Client: The target is Immunity protein 50 from Bacteroidota, possibly just one domain of it: MNFENFYWHDAIIKNIVINRNSPGIKDEIEIEIIFPNNNERVNFIFEGVYWVKMNLNFGIIADESILQAHLLKKDDKDLINLCSLWKGNVSSVELNVYEILLNSTGGKIKIIARRFKVDKL

The starting binder is an antibody Fv: VH: DVQLQESGPSLVKPSQTLSLTCSVTGDSITNGFWSWIRKFPGNRLEYMGFVLDDENPFYNPSLKSRISITRDTSKNQYYLDLNSVTTEDTATYYCANLVRGYWGQGTLVTVSA VL: DIVLTQSPATLSVTPGNSVSLSCRASQSVRKHLHWYQQKSHESPRLLIKYASTLNSGIPSRFSGSGSGTDFTLSINSVETEDFGMYFCQQSHDALRTFGGGTKLEIK

This is the structural model for those sequences.
């Protein structure tokens, strides 16, 4: 499944869940999204999360719509820094850099994880 | 209270670079769409672009080869550079955050020989 | 580019009467449509955000409606301070665009 193939523009984030029940064993972030073309409600589950940064702005009365989302290249500065801090401990792990830009609030979600999966709700 | 204030030259010669600064007080520029907008004679408004962060600027395609929008979060300022100006770039330039409804007072920039 | 077409270009009204201003988008912007007022020599003032939400500090005689491509700004019982230019603006696309404006003037 290719992250870039989803119709991200104008999709609406409904919920974000960070699961800390089993740290290091099950490191997951879930983002619940409604796609505008068919009102399909979908749960994106990012698995094997090693790093996340969320710049979120609250206090704005609006749907949290997505401007764009991308799978970033492996020369991403945060990925390089993460690999440097672990000093080879993650050298055998293939990590992906997912970036979601938020249109309504001007925020950003960036996730470095092994993979994602999609559950229809 | 949030205030945005444009500063820079009011007169620029054709082919030069127009450089403007927006100074923001009362809010941080670290998140949000910090924008430049210009108003031409005849009341036409044109969105020039935004900076979200250092890696995510957006530029109006009609200006893409000439425009740069950058920021300095330590000064809480963001900047417009518009290269190779012509008399058609004469306008009132505003800095703004449209989501929050913040606008500067605007600065008239005239491009003439 | 999403083109916003405002009509009428000029609207003459006697204070106390009610008016409606139209904004039509060339493609759907869902609810990402905002209304501004701009008086001579002033910066634009945000009136309505996201089609229908009244911005803080704006009198309740202003209201907005619509979604998709057709939007309306209504002013109930126009006051003398309401004369000026009115613009719609969309934020559906990264390239924000503005309408050409409606001038509200005293009849």
């Amino acid at each position: 499944m290719n992250f870039e193939n989803f119709y991200w523009h104008d999709a609406i984030i409904k919920n974000i869940v960070i699961n800390r029940n089993s740290p290091g064993i099950k490191d997951e972030i879930e983002i619940e999204i409604i796609f505008p073309n068919n009102n399909e409600r979908v749960n994106f589950i990012f698995e094997g999360v090693y790093w996340v940064k969320m710049n979120l702005n609250f206090g704005i009365i609006a749907d949290e719509s997505i401007l764009q989302a991308h799978l970033l290249k492996k020369d991403d500065k945060d990925l390089i820094n993460l690999c440097s801090l672990w000093k080879g401990n993650v050298s055998s792990v293939e990590l992906n850099v997912y970036e979601i830009l938020l249109n309504s609030t001007g925020g950003k979600i960036k996730i470095i994880a092994r993979r994602f999966k999609v559950d229809k709700l | 209270d949030v205030q945005l204030q444009e500063s820079g030259p009011s007169l620029v010669k054709p082919s030069q670079t127009l450089s403007l600064t927006c100074s923001v007080t009362g809010d941080s520029i670290t998140n949000g769409f910090w924008s430049w907008i210009r108003k031409f004679p005849g009341n036409r408004l044109e969105y020039m672009g935004f900076v979200l962060d250092d890696e995510n600027p957006f530029y109006n395609p009609s200006l893409k080869s000439r425009i740069s929008i950058t920021r300095d979060t330590s000064k809480n300022q963001y900047y417009l550079d518009l290269n190779s100006v012509t008399t058609e770039d004469t306008a009132t330039y505003y800095c703004a955050n449209l989501v929050r409804g913040y606008w500067g007072q605007g600065t008239l920039v005239t491009v003439s020989a | 580019d999403i083109v916003l077409t405002q009509s009428p270009a000029t609207l003459s009204v006697t204070p106390g009467n009610s008016v409606s201003l139209s904004c039509r988008a060339s493609q759907s912007v869902r609810k990402h449509l905002h209304w501004y007022q701009q008086k001579s020599h002033e910066s634009p003032r945000l009136l309505i955000k996201y089609a229908s939400t009244l911005n803080s500090g704006i009198p309740s005689r202003f209201s907005g409606s619509g979604s998709g491509t057709d939007f309306t700004l209504s002013i109930n019982s126009v006051e003398t301070e309401d004369f000026g230019m009115y613009f719609c603006q969309q934020s559906h696309d990264a390239l924000r665009t503005f309408g050409g404006g409606t001038k509200l003037e005293i009849k």

Where does it sit?

Consultant: The modelled site combines strand residues, including the target's Asp10, Asn55, Leu67, Leu101, Gly106 and Lys108, with loop residues such as His9, Ala62 and Asn103. Binder residues are marked heavy or light and numbered sequentially along each chain. Each round is compared with the template, the best design so far. All structures and binding effects here are computed, and only experiments could confirm them.

Client: First comes heavy G32N/F33R, in CDR-H1. Gly32 makes a backbone hydrogen bond with the target's Gly106, and Phe33 rests against Leu67, Asn103 and Gly106. Would the variant hold on more firmly?

Consultant: No, far less firmly, by prediction. It has no reliable placement on the target, so its contacts are unknown. A charge on that partly nonpolar patch may be costly, as may losing glycine's flexibility, but this round cannot separate them.

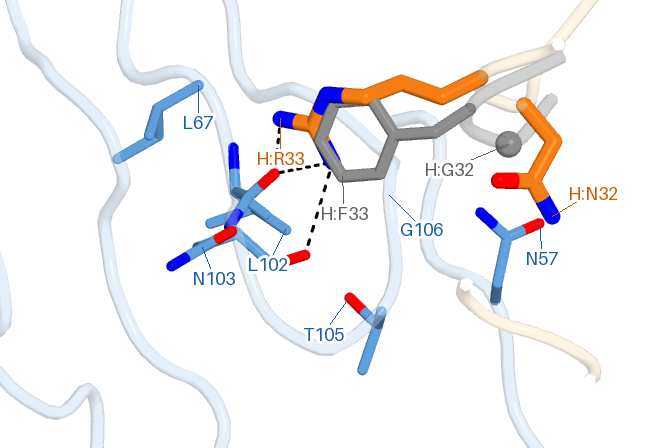
Heavy G32N/F33R near the target's Leu67, Asn103 and Gly106, with old side chains gray, new ones orange and target residues blue. These views use one predicted model apiece and draw its polar contacts as dashes; only those that persist from model to model count as bonds in the text.

Client: Next is light S91R/H92L, in CDR-L3. Both old residues hydrogen-bond to the target's Asn103 through their backbones, and His92 also bonds to His9 and Asp10. Which ranks higher, variant or template?

Consultant: The variant is predicted to bind more strongly and becomes the template. The backbone bonds survive, while light Leu92 packs against His9 and Asp10, giving up the Asp10 hydrogen bond. Light Asp93 gains a bond to His9, and heavy Asn31 to Asn57. Closer packing may help, though neither edit can take the credit alone.

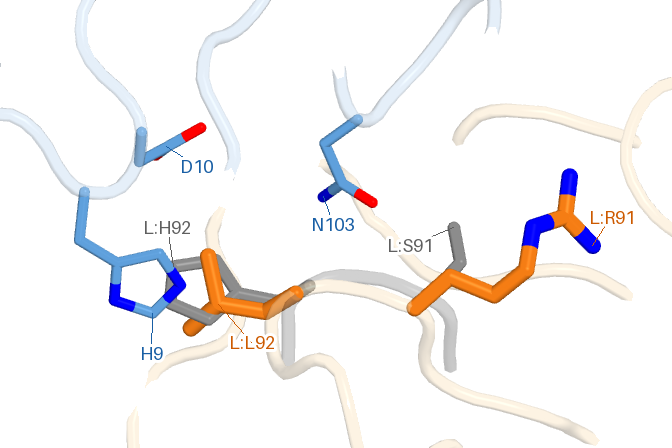
Light S91R/H92L beside the target's His9, Asp10 and Asn103.

Client: Heavy Phe33 now touches the target's Leu67, Leu102, Asn103 and Gly106. Can heavy F33V out-bind the template?

Consultant: No, it is predicted to fall far short, and the complex has no dependable arrangement. Valine is nonpolar too, but probably too small to cover the same surface.

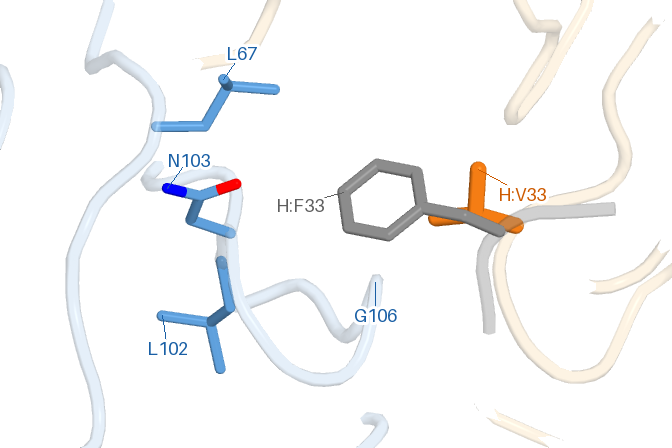
Heavy F33V with the target's Leu67, Leu102, Asn103 and Gly106.

Client: Light Tyr50, in CDR-L2, lies against the target's Ala62. Does binding go down after light Y50T?

Consultant: No, predicted binding stays about level, and the template stands. Light Thr50 makes no lasting contact, heavy Phe50 leaves Leu67, and light Arg30 gains packing on Asp10. The Ala62 contact seems dispensable, unless that gain offsets it.

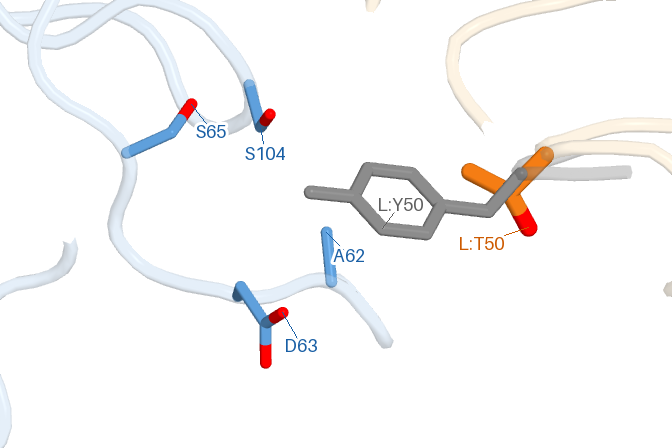
Light Y50T near the target's Ala62, Asp63 and Ser104.

Client: Back to heavy Phe33, on the target's Leu67, Leu102, Asn103 and Gly106. Would heavy F33L give a firmer hold?

Consultant: No, the computed hold is far weaker. Heavy Leu33 reaches only Gly106, and heavy Asn31 switches its hydrogen bond from Asn57 to Asn55. Together with valine, this suggests that the patch needs the ring's breadth as well as its nonpolar character.

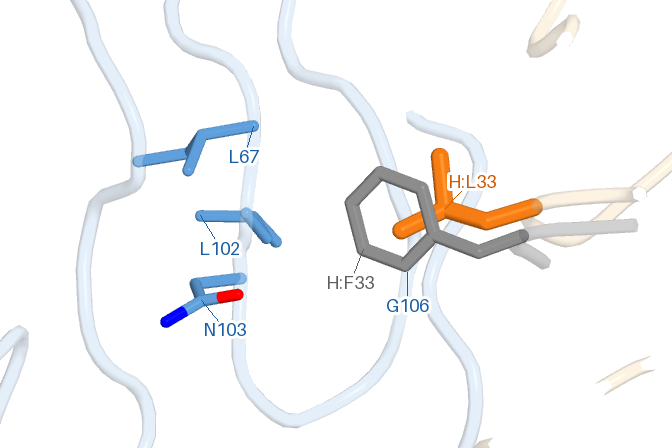
Heavy F33L with the target's Leu67, Leu102, Asn103 and Gly106.

Client: Heavy Leu52, in CDR-H2, packs against the target's Leu101. How does heavy L52Q rank against the template?

Consultant: The template binds far more strongly in the prediction. Heavy Gln52 hydrogen-bonds to the backbone of Gly106 and Gly107 but loses Leu101. Elsewhere, heavy Glu55 meets Lys77 and light Tyr50 meets Ser104. The new bonds apparently cannot repay the lost nonpolar packing.

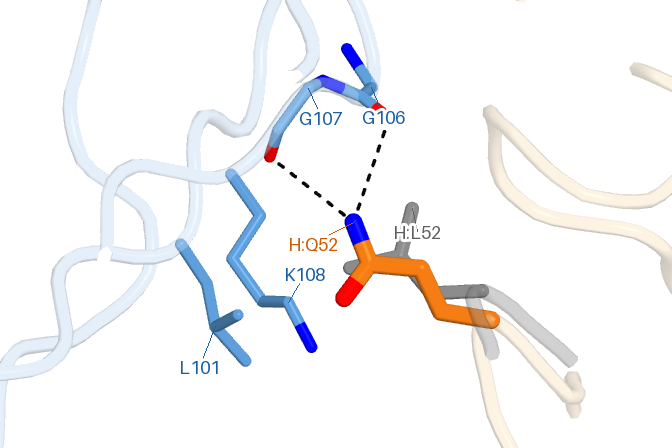
Heavy L52Q beside the target's Leu101, Gly106 and Gly107.

Client: Light Tyr50 touches the target's Ala62, and light Asp93 hydrogen-bonds to His9. Can light Y50Q/D93H beat the template?

Consultant: No, it is expected to bind far more weakly. Light Gln50 still touches Ala62, while light His93 rests against His9 without the hydrogen bond. Since threonine is tolerated at light position 50, I suspect that lost bond, but neither edit is tested alone.

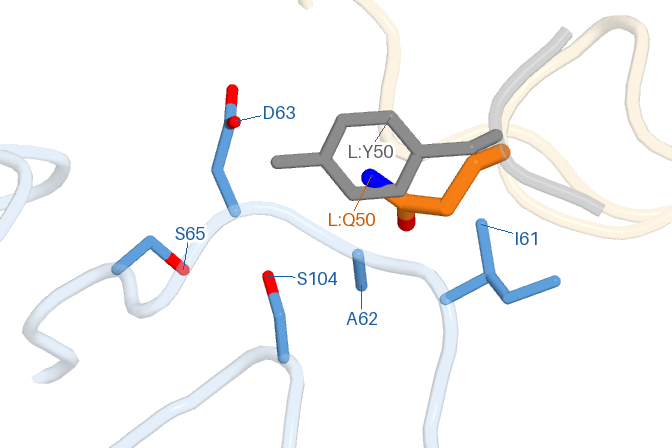
Light Y50Q near the target's Ile61, Ala62 and Asp63.

Client: Light Ala94, in CDR-L3, sits against the target's Leu67. Does light A94V lower binding?

Consultant: Yes, predicted binding drops sharply. Light Val94 still touches Leu67, but heavy Phe50 loses its contact there, and light Asp93 loses its bond to His9. The branched side chain probably crowds its neighbours.

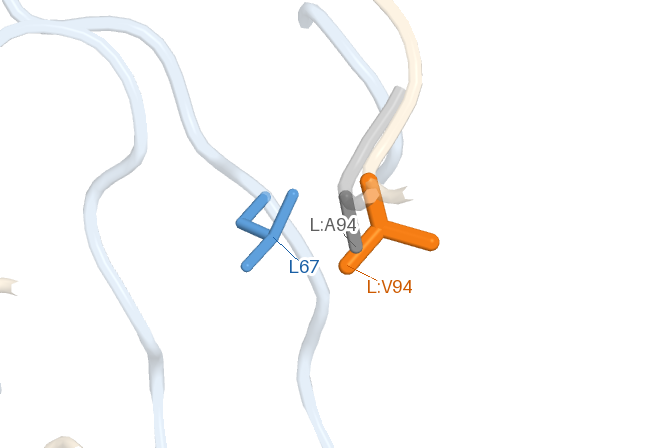
Light A94V against the target's Leu67.

Client: Light Lys49, in the framework, has no regular contact with the target, while light Tyr50 touches Ala62. Would light K49R/Y50H hold more firmly?

Consultant: Yes, the prediction is a firmer hold, and this becomes the template. Light Arg49 makes no lasting contact either, light His50 keeps Ala62, and light Arg30 gains packing on Asp10. That packing also appears with Y50T, which brings no improvement, so the contacts do not explain this result.

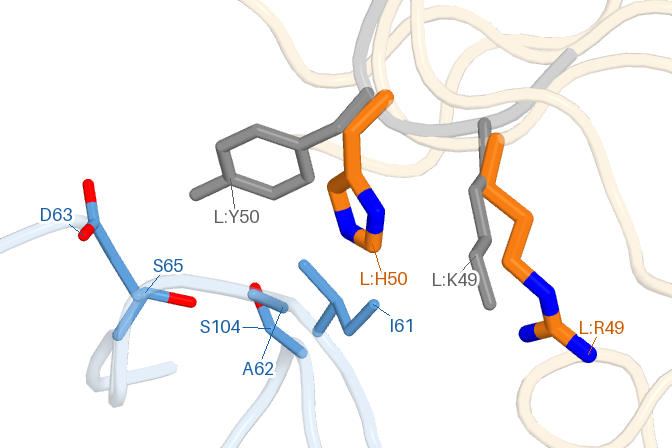
Light K49R/Y50H near the target's Ala62, Asp63 and Ser104.

Client: Heavy Thr30 grazes the target's Asn55. Light Arg30, in CDR-L1, packs against Asp10 and forms a salt bridge with it. Which is stronger, the template or heavy T30Y/light R30K?

Consultant: The template, by prediction. Heavy Tyr30 only brushes Lys53 and Asn55, light Lys30 keeps the salt bridge without the packing, and heavy Asn31 loses its bond to Asn57. Arginine's broad tip may suit Asp10 better, although either edit could be responsible.

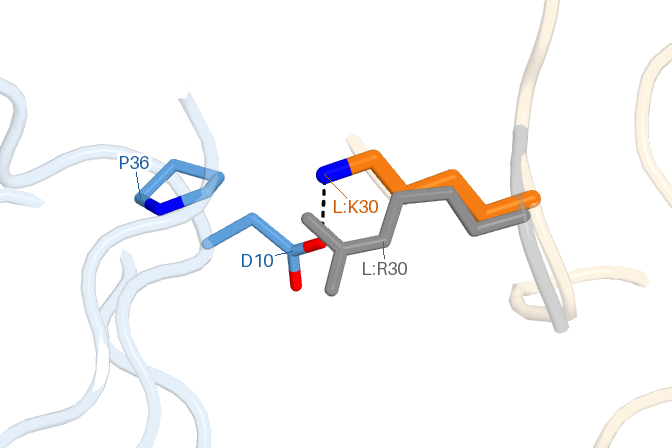
Light R30K near the target's Asp10 and Pro36.

Client: Returning to light Ala94, against the target's Leu67, can light A94G out-bind the template?

Consultant: No, it falls short in the prediction, though by less than valine does. Glycine hardly reaches Leu67. Alanine's methyl group seems just large enough to make contact without crowding.

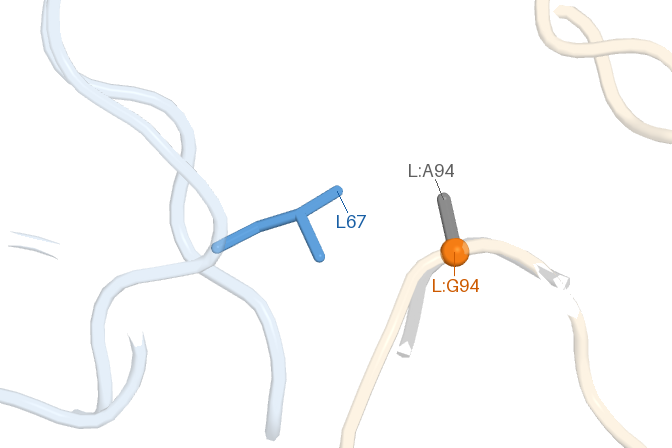
Light A94G beside the target's Leu67.

Client: And heavy L52Y, replacing the leucine that packs against the target's Leu101? Does binding go down?

Consultant: No, predicted binding goes up, and this becomes the template. Heavy Tyr52 packs against Leu101, Gly106 and Lys108 and hydrogen-bonds to the backbone of Gly106 and Gly107. Heavy Asn56 gains a bond to Gln68, and light Arg30 a salt bridge to Asp63. Lost are heavy Asn31's bond to Asn57, heavy Val99's contact with Ile60 and light Arg30's packing on Asp10. Tyrosine probably succeeds by combining leucine's packing with glutamine's hydrogen bonding.

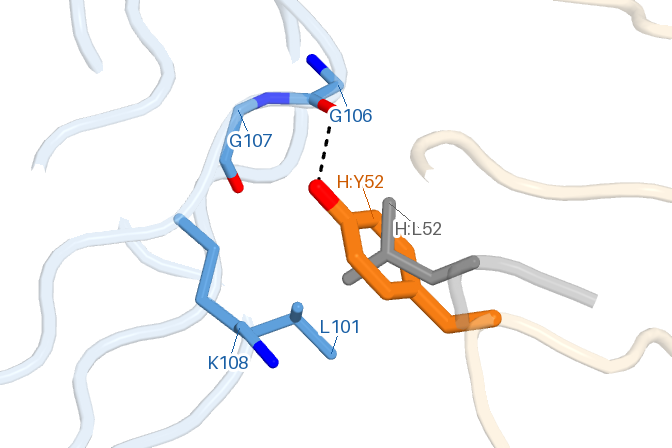
Heavy L52Y with the target's Leu101, Gly106, Gly107 and Lys108.

Client: Heavy Asp53, in CDR-H2, forms a salt bridge with the target's Lys108 but lies near the like-charged Glu99. Would heavy D53Y hold more firmly?

Consultant: No, far less firmly, as modelled. Heavy Tyr53 only skims Lys108, and heavy Asn56 loses its bonds to Gln68 and Glu99, though heavy Asn31 regains Asn57. The salt bridge and neighbouring bonds seem to outweigh any relief from repulsion.

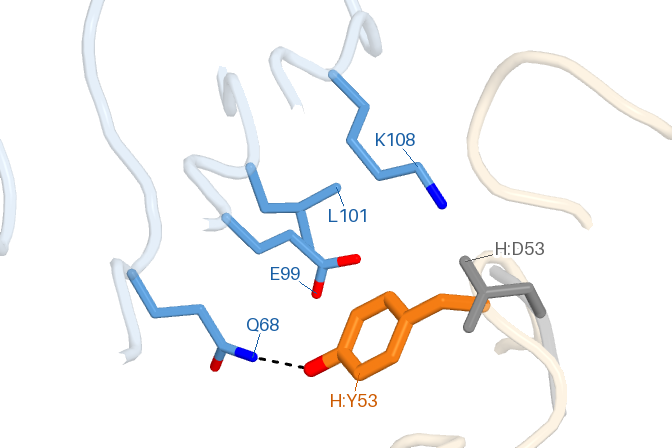
Heavy D53Y near the target's Gln68, Glu99 and Lys108.

Client: Heavy Asp53 pairs with the target's Lys108, and light Arg91 bonds to Asn103 through its backbone. How does heavy D53E/light R91E rank?

Consultant: Far below the template in predicted binding. Both interactions persist, and light His32 gains packing on Asp10, but heavy Asn56 loses Gln68 and Glu99, and heavy Phe50 leaves Leu67. The longer heavy Glu53 may disturb its loop, or light Glu91 may be unwelcome near the target's acidic residues. The paired edits leave that open.

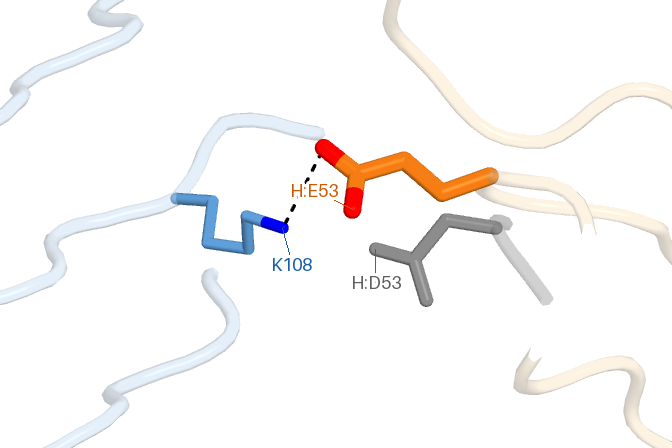
Heavy D53E beside the target's Lys108.

Client: Which design is best overall?

Consultant: The one carrying heavy L52Y with light K49R/Y50H/S91R/H92L. It is predicted to bind far better than the start, with a confidently modelled interface. Its sequence is: VH: DVQLQESGPSLVKPSQTLSLTCSVTGDSITNGFWSWIRKFPGNRLEYMGFVYDDENPFYNPSLKSRISITRDTSKNQYYLDLNSVTTEDTATYYCANLVRGYWGQGTLVTVSA VL: DIVLTQSPATLSVTPGNSVSLSCRASQSVRKHLHWYQQKSHESPRLLIRHASTLNSGIPSRFSGSGSGTDFTLSINSVETEDFGMYFCQQRLDALRTFGGGTKLEIK

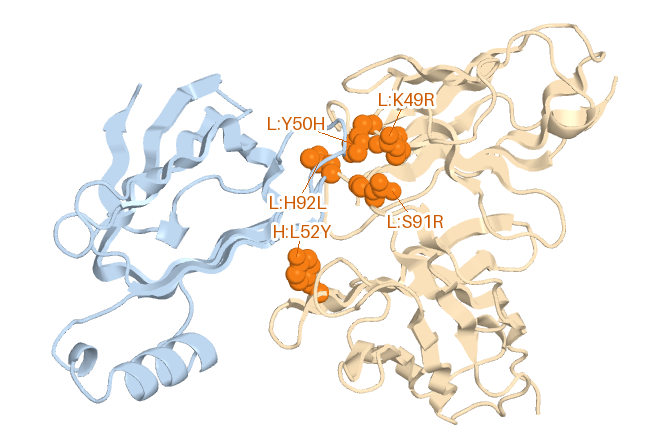
The whole final complex, with the target pale blue, the binder pale orange and side chains that differ from the start as orange spheres.

Client: So what does this target want from a binder?

Consultant: The predictions favor two aromatic anchors: heavy Phe33 across the target's Leu67 and residues 101 to 103, and heavy Tyr52, packing on Leu101 while bonding to the Gly106 and Gly107 backbone. They also favor heavy Asp53 opposite Lys108 and a small light Ala94 against Leu67.

On evidence from paired edits only, they favor light Arg91 and Leu92 along Asn103 and His9, light Asp93 at His9, light Arg30 at Asp10, and light Arg49 with His50 near Ala62, although that ring appears optional.

They argue against smaller nonpolar side chains at heavy 33, trading packing for hydrogen bonds at heavy 52, giving up the salt bridge at heavy 53, and either enlarging or removing the methyl group at light 94.